The surface this binder covers is built mainly from target helices: one stretch runs from Glu7 through Val8, Ala11, Leu12 and Glu15 to Arg19, another from Val78 through Thr83 to Met87. Strand residues Gln91 and Leu92 sit at one edge, and loop residues Lys2 and Leu129 to Glu131 add to the rim. It is a largely greasy patch with charges around it. The target is a bacterial Fido domain-containing protein, and the binder is an 81-residue minibinder.

Everything here, structures and binding effects alike, is a computer prediction; nothing was measured.

Target sequence: MKYPSLEVVLALHEEIIARTGGVSGLRDMALLESALARPQGTFDGRDLYPTLFSKAACLMHSLILNHAFLDGNKRIGVVIAGTLLAMNGYQLEVERQEMVSFALSVAEGKRTVEGIAAWLEAHSKQCWLEES

Starting binder: SKTVDELVEELISVAKAPDAGSVKSIRKQDRIQQEEREKLGFTKKGIKDLMKELKKSIKENGPEDSLALMRAIVWFGRNTQ

Structure prediction before any mutation:
Amino acid sequence: MKYPSLEVVLALHEEIIARTGGVSGLRDMALLESALARPQGTFDGRDLYPTLFSKAACLMHSLILNHAFLDGNKRIGVVIAGTLLAMNGYQLEVERQEMVSFALSVAEGKRTVEGIAAWLEAHSKQCWLEES
Amino acid sequence: SKTVDELVEELISVAKAPDAGSVKSIRKQDRIQQEEREKLGFTKKGIKDLMKELKKSIKENGPEDSLALMRAIVWFGRNTQ
Repeated sequence: MKYPSLEVVLALHEEIIARTGGVSGLRDMALLESALARPQGTFDGRDLYPTLFSKAACLMHSLILNHAFLDGNKRIGVVIAGTLLAMNGYQLEVERQEMVSFALSVAEGKRTVEGIAAWLEAHSKQCWLEES
Repeated sequence: SKTVDELVEELISVAKAPDAGSVKSIRKQDRIQQEEREKLGFTKKGIKDLMKELKKSIKENGPEDSLALMRAIVWFGRNTQ
């Protein structure tokens, strides 16, 4: 399982702010680090988020709700979930307006991690050719 | 002009070459990243920072992790314009 580094997440947040507006900057590094660590969490030696899509959902949920950045927390939540999927061979394919609407519903507390994982899986395609 | 998917397939091909950790393979990835900057509208700072992470990934973890990061960069460019 390949994960984006903290440095990649920070760089992509700056790009999001440059493209779509808002105030750049990190409000709380510890909350960002916590959000990035959660997908790898275990309980009793077992993964709490065992699938790629549950890990991506955990990232989206935590980044949106932890509010580690000054602005763009919804946007970075969606982007980093998509980043994790792309790094592991899946491409999130959703129209921009639907992506924004879904991220807003997460921010309003209307989605569980399980519900986000199902949504991500339903809107993603495997984008790499099989190795042969 | 190449689609994003075609560029990603080329990056996979470069990463799986027998000499994927060689100077030649690193130069191919650098050139592909520069072409994507021109097409996807990344800032100069953003490309510099992401290129630094790509080179670090090749050095520390091998070319497969660098290709994975390139996939994500291309996806980002497509979905945030």

In the starting model, binder helix 4 supplied much of the contact, with Trp75 and Phe76 at its centre. Helix 3 and the loop before it covered the target's Glu15 side. Each mutant below was built on the working design of the moment.

## Mutant 1: S13E

Ser13 sat on binder helix 1 and had no steady contact with the target. The S13E form of the binder was predicted to grip the target much less tightly. The model gave no trustworthy bound arrangement, so no new contacts could be read. One possible reason is charge: the added acid would lie near the target's own acidic tail, around Glu131. The starting binder remained the working design.

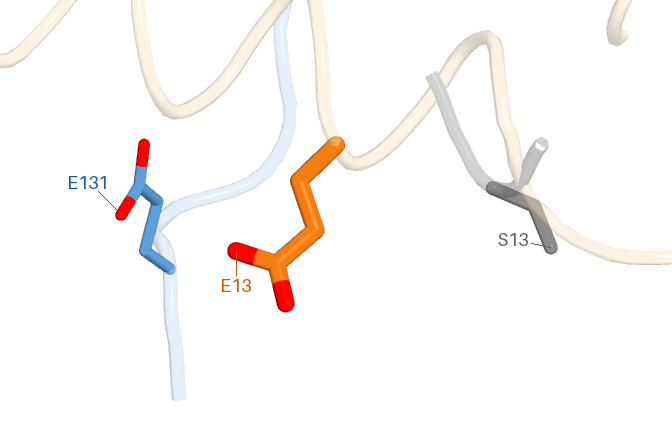
Close-up of S13E, with the old side chain gray, the new one orange and the target's Glu131 blue. Only one of the repeated predictions is pictured each time, with dashes for its possible hydrogen bonds; the discussion ignores those that don't recur across predictions.

## Mutant 2: R71K

Arg71, on binder helix 4, lay against the target's Trp128. Flag on R71K: possible large affinity loss, by prediction. The pose was again too uncertain to read. Lysine keeps the positive charge, so charge alone doesn't account for the drop; perhaps the flat, broad end of arginine suited the tryptophan better. The mutation was dropped.

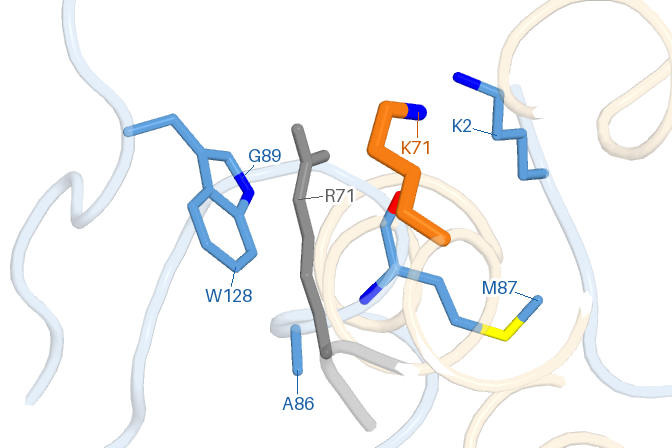
Close-up of R71K, with the target's Lys2, Ala86, Met87, Gly89 and Trp128.

## Mutant 3: E36I

Glu36 was on binder helix 2, without a steady target contact. Introducing E36I into the binder increased its predicted affinity for the target. Ile36 didn't touch the target either, so the interface doesn't explain the gain. An effect within the binder itself is possible, but unproven. E36I was carried into the working design.

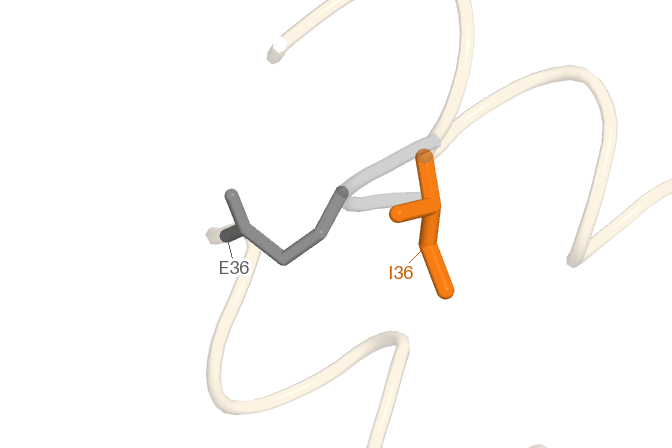
Close-up of E36I, where no target residue is close enough to be drawn.

## Mutant 4: Q33M

Gln33, also on helix 2, likewise made no steady contact with the target. In the predictions, Q33M strengthened binding to the target. Met33 stayed clear of the target too, so this gain also has no explanation in the contacts. The working design now held E36I and Q33M.

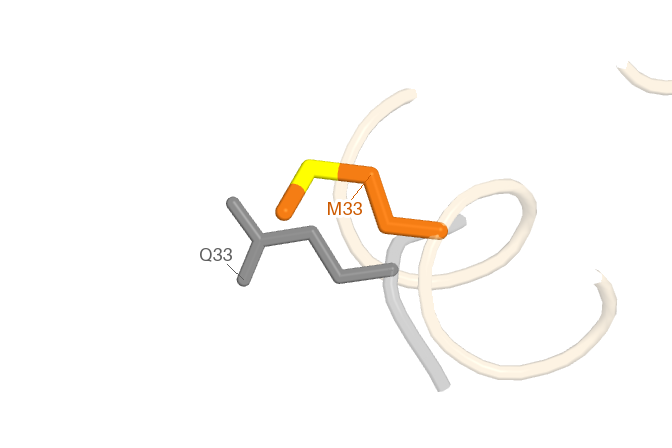
Close-up of Q33M, where no target residue is close enough to be drawn.

## Mutant 5: L50E

Leu50, on binder helix 3, was packed against the target's Ala11 and Leu12. Note re L50E: it was expected to weaken affinity for the target. Glu50 kept only slight contact with those two residues. The binder's Gly41 also lost its backbone hydrogen bond to target Arg19, and binder Leu69 came away from target Val8, while binder Val8 picked up target Trp128. A charged side chain is probably a poor match for such a nonpolar spot. Leu50 stayed.

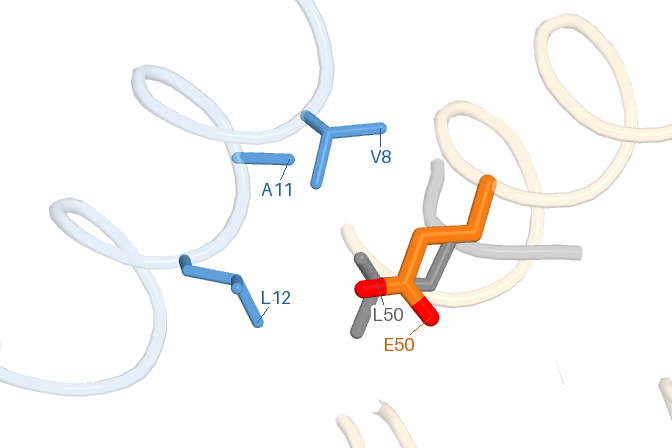
Close-up of L50E, with the target's Val8, Ala11 and Leu12.

## Mutant 6: A68S

Ala68, on helix 4, rested on the target's Lys2 and Met87. Variant A68S was annotated as affinity-preserving, again a prediction. Ser68 touched the same two residues. Serine is nearly as small as alanine, which may be why the swap made so little difference. With nothing gained, the working design kept Ala68.

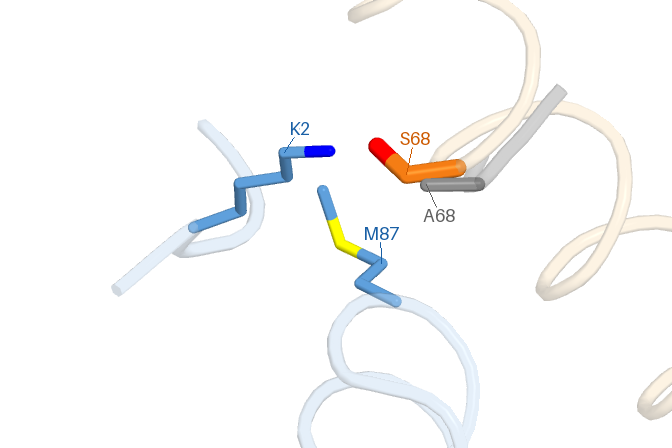
Close-up of A68S, with the target's Lys2 and Met87.

## Mutant 7: W75N

Trp75, on helix 4, packed on the target's Val79, Gly82, Ala86, Gln91 and Leu92, and its side chain hydrogen-bonded to the backbone of Leu92. The W75N form of the binder was predicted to grip the target less tightly. Asn75 only grazed Ala86 and Gln91. Binder residues Leu50, Leu69 and Thr80 gained contacts with target Val8, Met87 and Arg19, evidently without making up the difference. Asparagine is probably too small and polar to replace that broad aromatic surface. Trp75 stayed.

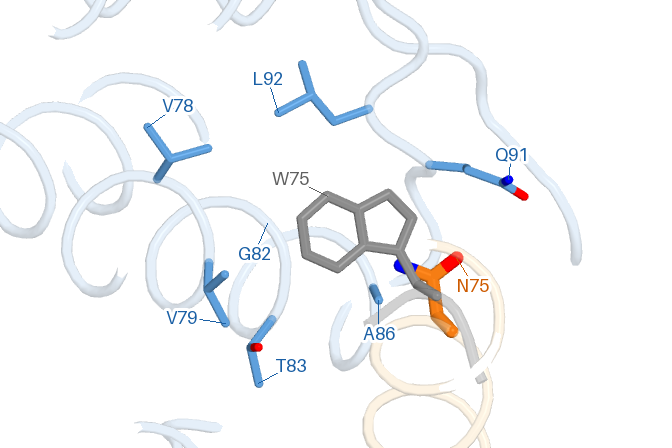
Close-up of W75N, with the target's Val78, Val79, Gly82, Thr83, Ala86, Gln91 and Leu92.

## Mutant 8: R71I

By now Arg71 made only light contact with the target's Ala86 and Trp128. Flag on R71I: possible large affinity loss, by prediction. Ile71 made equally light contact with Ala86, Cys127 and Leu129. The contact list hardly explains so big a drop, though isoleucine does lack arginine's charge and reach. Arg71 was kept.

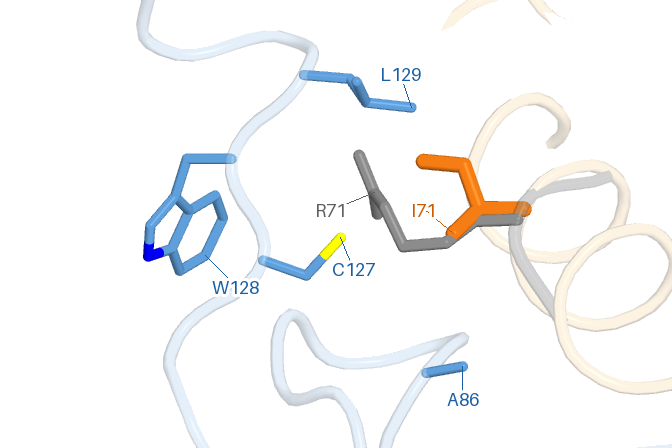
Close-up of R71I, with the target's Ala86, Cys127, Trp128 and Leu129.

## Mutant 9: A68K/R71T/F76L

Three helix 4 mutations came together. Ala68 rested on target Lys2 and Met87, Arg71 lightly met Ala86 and Trp128, and Phe76 packed on Leu12, Glu15, Ile16, Arg19 and Val79. Introducing A68K/R71T/F76L into the binder sharply decreased its predicted affinity for the target. No reliable pose emerged. A lysine facing target Lys2, a lost arginine and a lost aromatic ring could each have hurt, and this mutant can't separate them. All three were dropped.

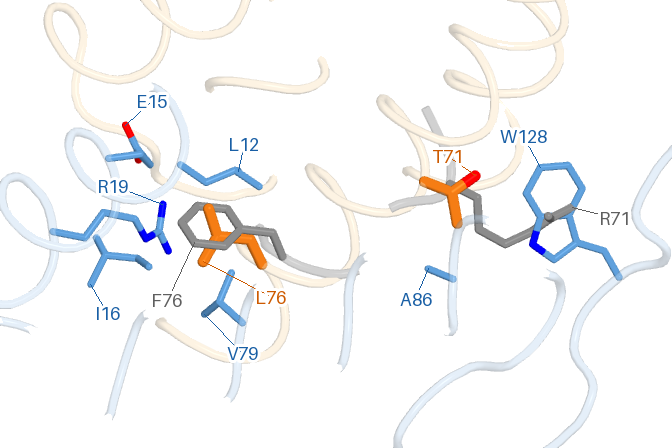
Close-up of F76L and R71T, with the target's Leu12, Glu15, Ile16, Arg19, Val79, Ala86 and Trp128.

## Mutant 10: T43H

Thr43, in the loop before helix 3, packed on target Glu15 and hydrogen-bonded to it through both backbone and side chain. In the predictions, T43H weakened binding to the target severely. Yet His43 kept all of those contacts and added Ala18 and Arg19. The only listed loss was the Gly41 backbone hydrogen bond to Arg19. Extra bulk may strain this spot, but the contacts don't settle it. Thr43 stayed.

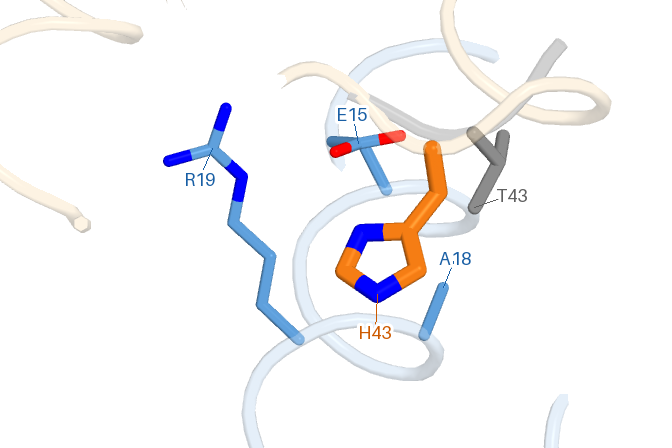
Close-up of T43H, with the target's Glu15, Ala18 and Arg19.

## Mutant 11: A72Y

Ala72, on helix 4, sat against the target's Thr83. Note re A72Y: it was expected to weaken affinity for the target by a wide margin. The model couldn't place the complex with confidence. Tyrosine is far larger than alanine, so crowding against the target helix is the likely problem. The working design was unchanged.

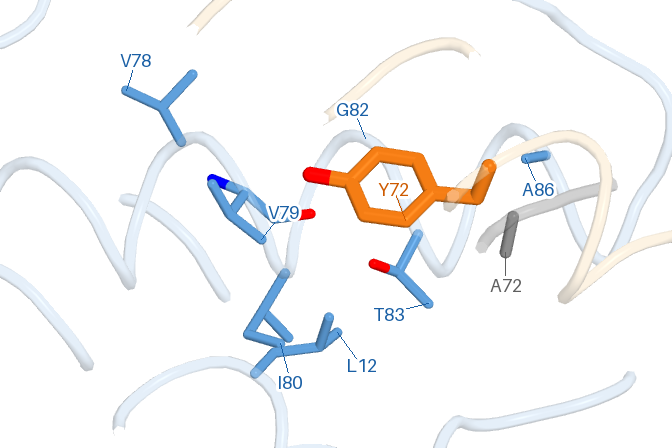
Close-up of A72Y, with the target's Leu12, Val78, Val79, Ile80, Gly82, Thr83 and Ala86.

## Mutant 12: F42H

Phe42, in the same loop as Thr43, packed on target Glu15. Variant F42H was annotated as strongly affinity-lowering, by prediction. His42 had no steady target contact. Gly41 lost its bond to Arg19 and Thr43 lost both of its hydrogen bonds to Glu15, though binder Ile47 took up some contact with Glu15. Histidine is smaller and more polar than phenylalanine, which may have made it a weak anchor. Phe42 stayed.

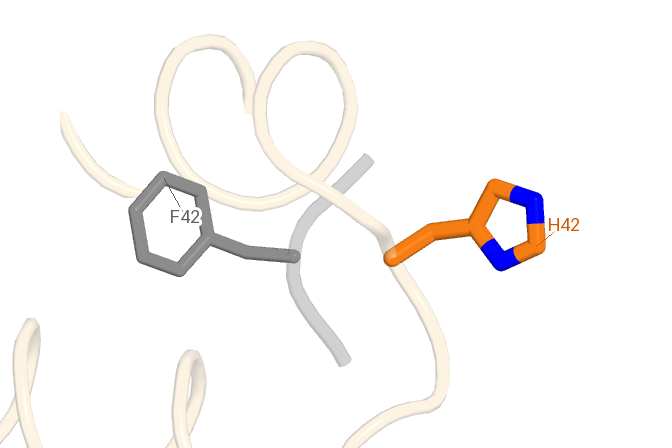
Close-up of F42H, where no target residue is close enough to be drawn.

## Mutant 13: F42Q

The same Phe42, still packed on target Glu15, was now changed to glutamine. The F42Q form of the binder was predicted to grip the target far less tightly. No dependable pose came out. Glutamine has no ring and is polar, so this fits the idea that the loop needs a large aromatic here. Phe42 stayed again.

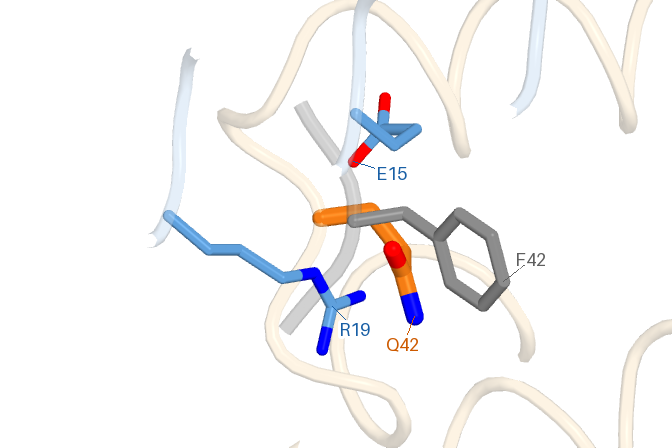
Close-up of F42Q, with the target's Glu15 and Arg19.

## Mutant 14: G41K/A68P/N79F

Gly41 made a backbone hydrogen bond to target Arg19, Ala68 rested on Lys2 and Met87, and Asn79, near the end of helix 4, had no steady contact. Flag on G41K/A68P/N79F: possible affinity gain, by prediction. Phe79 now packed on target Val78, Leu92, Val94 and Met99. Pro68 kept its predecessor's contacts, while Lys41 lost the backbone bond and only brushed Glu15 and Arg19. The new greasy contact at 79 is the likeliest source of the gain, but the three weren't tested apart. All three joined the working design.

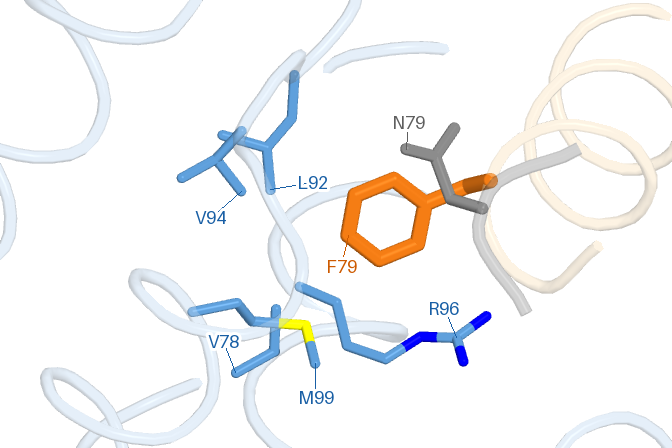
Close-up of N79F, with the target's Val78, Leu92, Val94, Arg96 and Met99.

## Mutant 15: W75S

Trp75 had by now added target Thr83 to its earlier contacts. Introducing W75S into the binder greatly decreased its predicted affinity for the target. Ser75 kept just a hydrogen bond to Gln91, and the backbone bond from binder Gly77 to Arg19 was lost. As with asparagine, a small polar residue probably can't fill the tryptophan's place. Trp75 stayed.

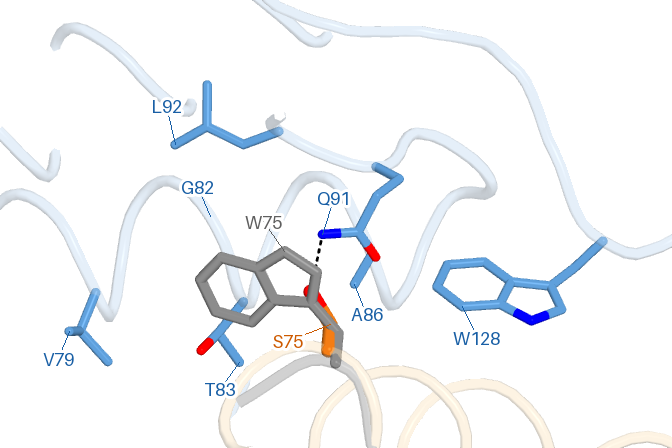
Close-up of W75S, with the target's Val79, Gly82, Thr83, Ala86, Gln91, Leu92 and Trp128.

## Mutant 16: D30V

Asp30, on helix 2, had no steady contact with the target. In the predictions, D30V weakened binding to the target. Val30 made no contact either; the one listed change was that Phe79 let go of target Met99. That is thin evidence for a cause. Asp30 was retained.

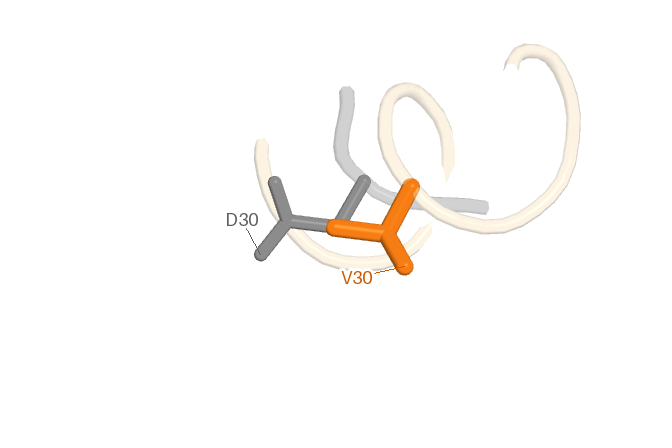
Close-up of D30V, where no target residue is close enough to be drawn.

## Mutant 17: R37L

Arg37, another helix 2 residue, also had no steady target contact. Note re R37L: it was expected to improve affinity for the target by a large step. Leu37 still didn't touch the target. Elsewhere, Gly46 gained a backbone hydrogen bond to Glu15, Leu69 reached Met87 and Ala72 reached Ala86, while Phe79 lost Leu92. A small shift in how the binder sat might link these, but that is a guess. R37L was carried forward.

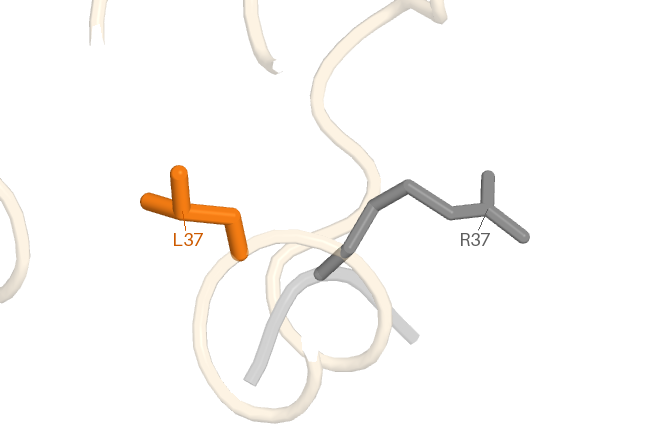
Close-up of R37L, where no target residue is close enough to be drawn.

## Mutant 18: T43F/L50A/L69M

Thr43 held target Glu15 as before, Leu50 packed on Ala11 and Leu12, and Leu69 on Val8 and Met87. Variant T43F/L50A/L69M was annotated as strongly affinity-lowering, by prediction. Phe43 lost the side-chain hydrogen bond to Glu15 but gained Ala18 and Arg19. Ala50 had no steady contact, and Met69 only skimmed its old partners. Lost nonpolar contact at 50 and 69 may have contributed, though the shares can't be split. None of the three was kept.

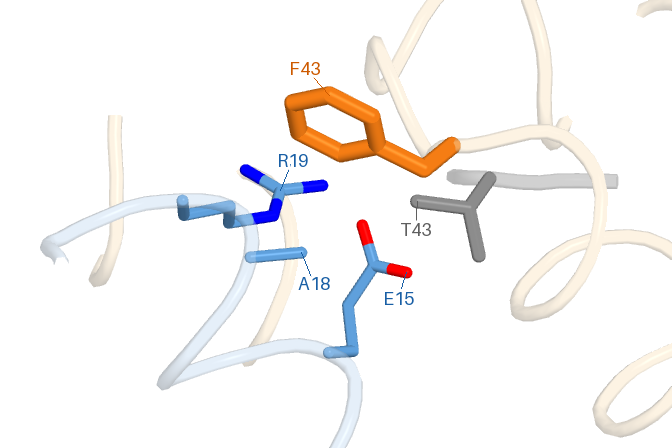
Close-up of T43F, with the target's Glu15, Ala18 and Arg19.

## Mutant 19: F42Y

Phe42 still packed on target Glu15. The F42Y form of the binder was predicted to grip the target just as tightly. Tyr42 packed on Glu15 too, and the only listed loss was Ala72's contact with Ala86. Tyrosine keeps the large ring, which probably explains the tolerance. With no gain to bank, Phe42 remained.

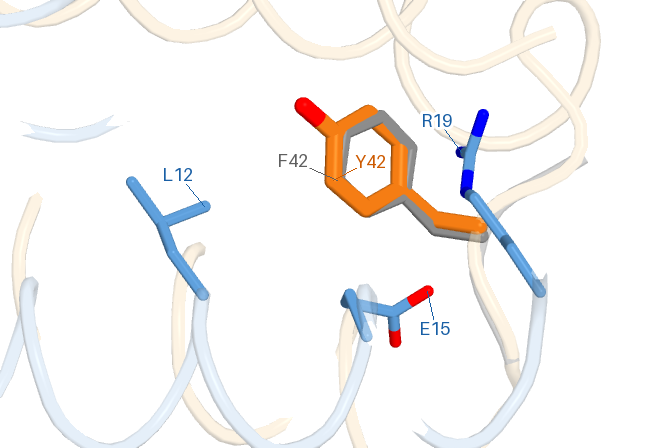
Close-up of F42Y, with the target's Leu12, Glu15 and Arg19.

## The design at the end

The overall best was the working design after R37L. It carried Q33M, E36I, R37L, G41K, A68P and N79F, and was predicted to bind far better than the starting binder.

Final binder: SKTVDELVEELISVAKAPDAGSVKSIRKQDRIMQEILEKLKFTKKGIKDLMKELKKSIKENGPEDSLPLMRAIVWFGRFTQ

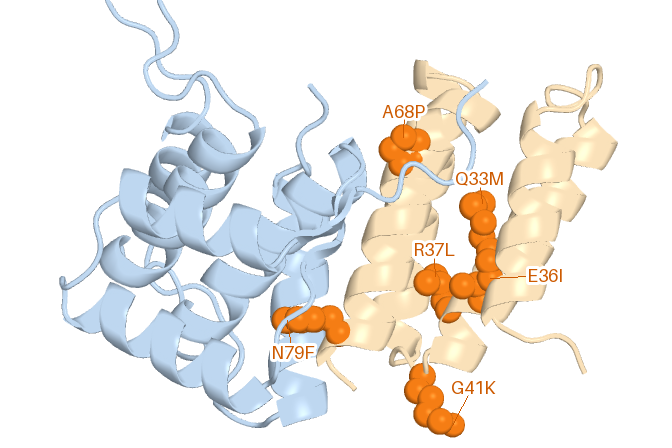
The whole final complex, target pale blue and binder pale orange, with the side chains that differ from the start as orange spheres.

## What this target wants from a binder

The predictions favored a large aromatic core on helix 4. Position 75 wanted tryptophan over the target's Val79 to Leu92 region; asparagine and serine both fell short. Phe76 packed beside it, but its only replacement came in a group, so its own weight is unknown. A phenylalanine at 79 probably helps by meeting Val78, Val94 and Met99, with the same caveat.

Around target Glu15, position 42 favored a large ring, phenylalanine or tyrosine, over histidine or glutamine. Position 43 favored threonine; histidine failed there despite good contacts, and phenylalanine failed in company. Position 50 suited leucine against Ala11 and Leu12: glutamate was worse alone, and alanine was part of a losing group.

Arginine at 71 beat lysine and isoleucine, and threonine lost as part of a group. Position 72 is best kept small, as tyrosine was predicted to cost a lot. Position 68 accepted serine and, within a winning group, proline; lysine there is doubtful. An added acid at 13, near the target's acidic tail, is best avoided.

Finally, residues that never touch the target can matter. Nonpolar replacements at 33, 36 and 37 helped, yet valine at 30 hurt, so greasier isn't a general rule for helix 2. Test such positions one at a time.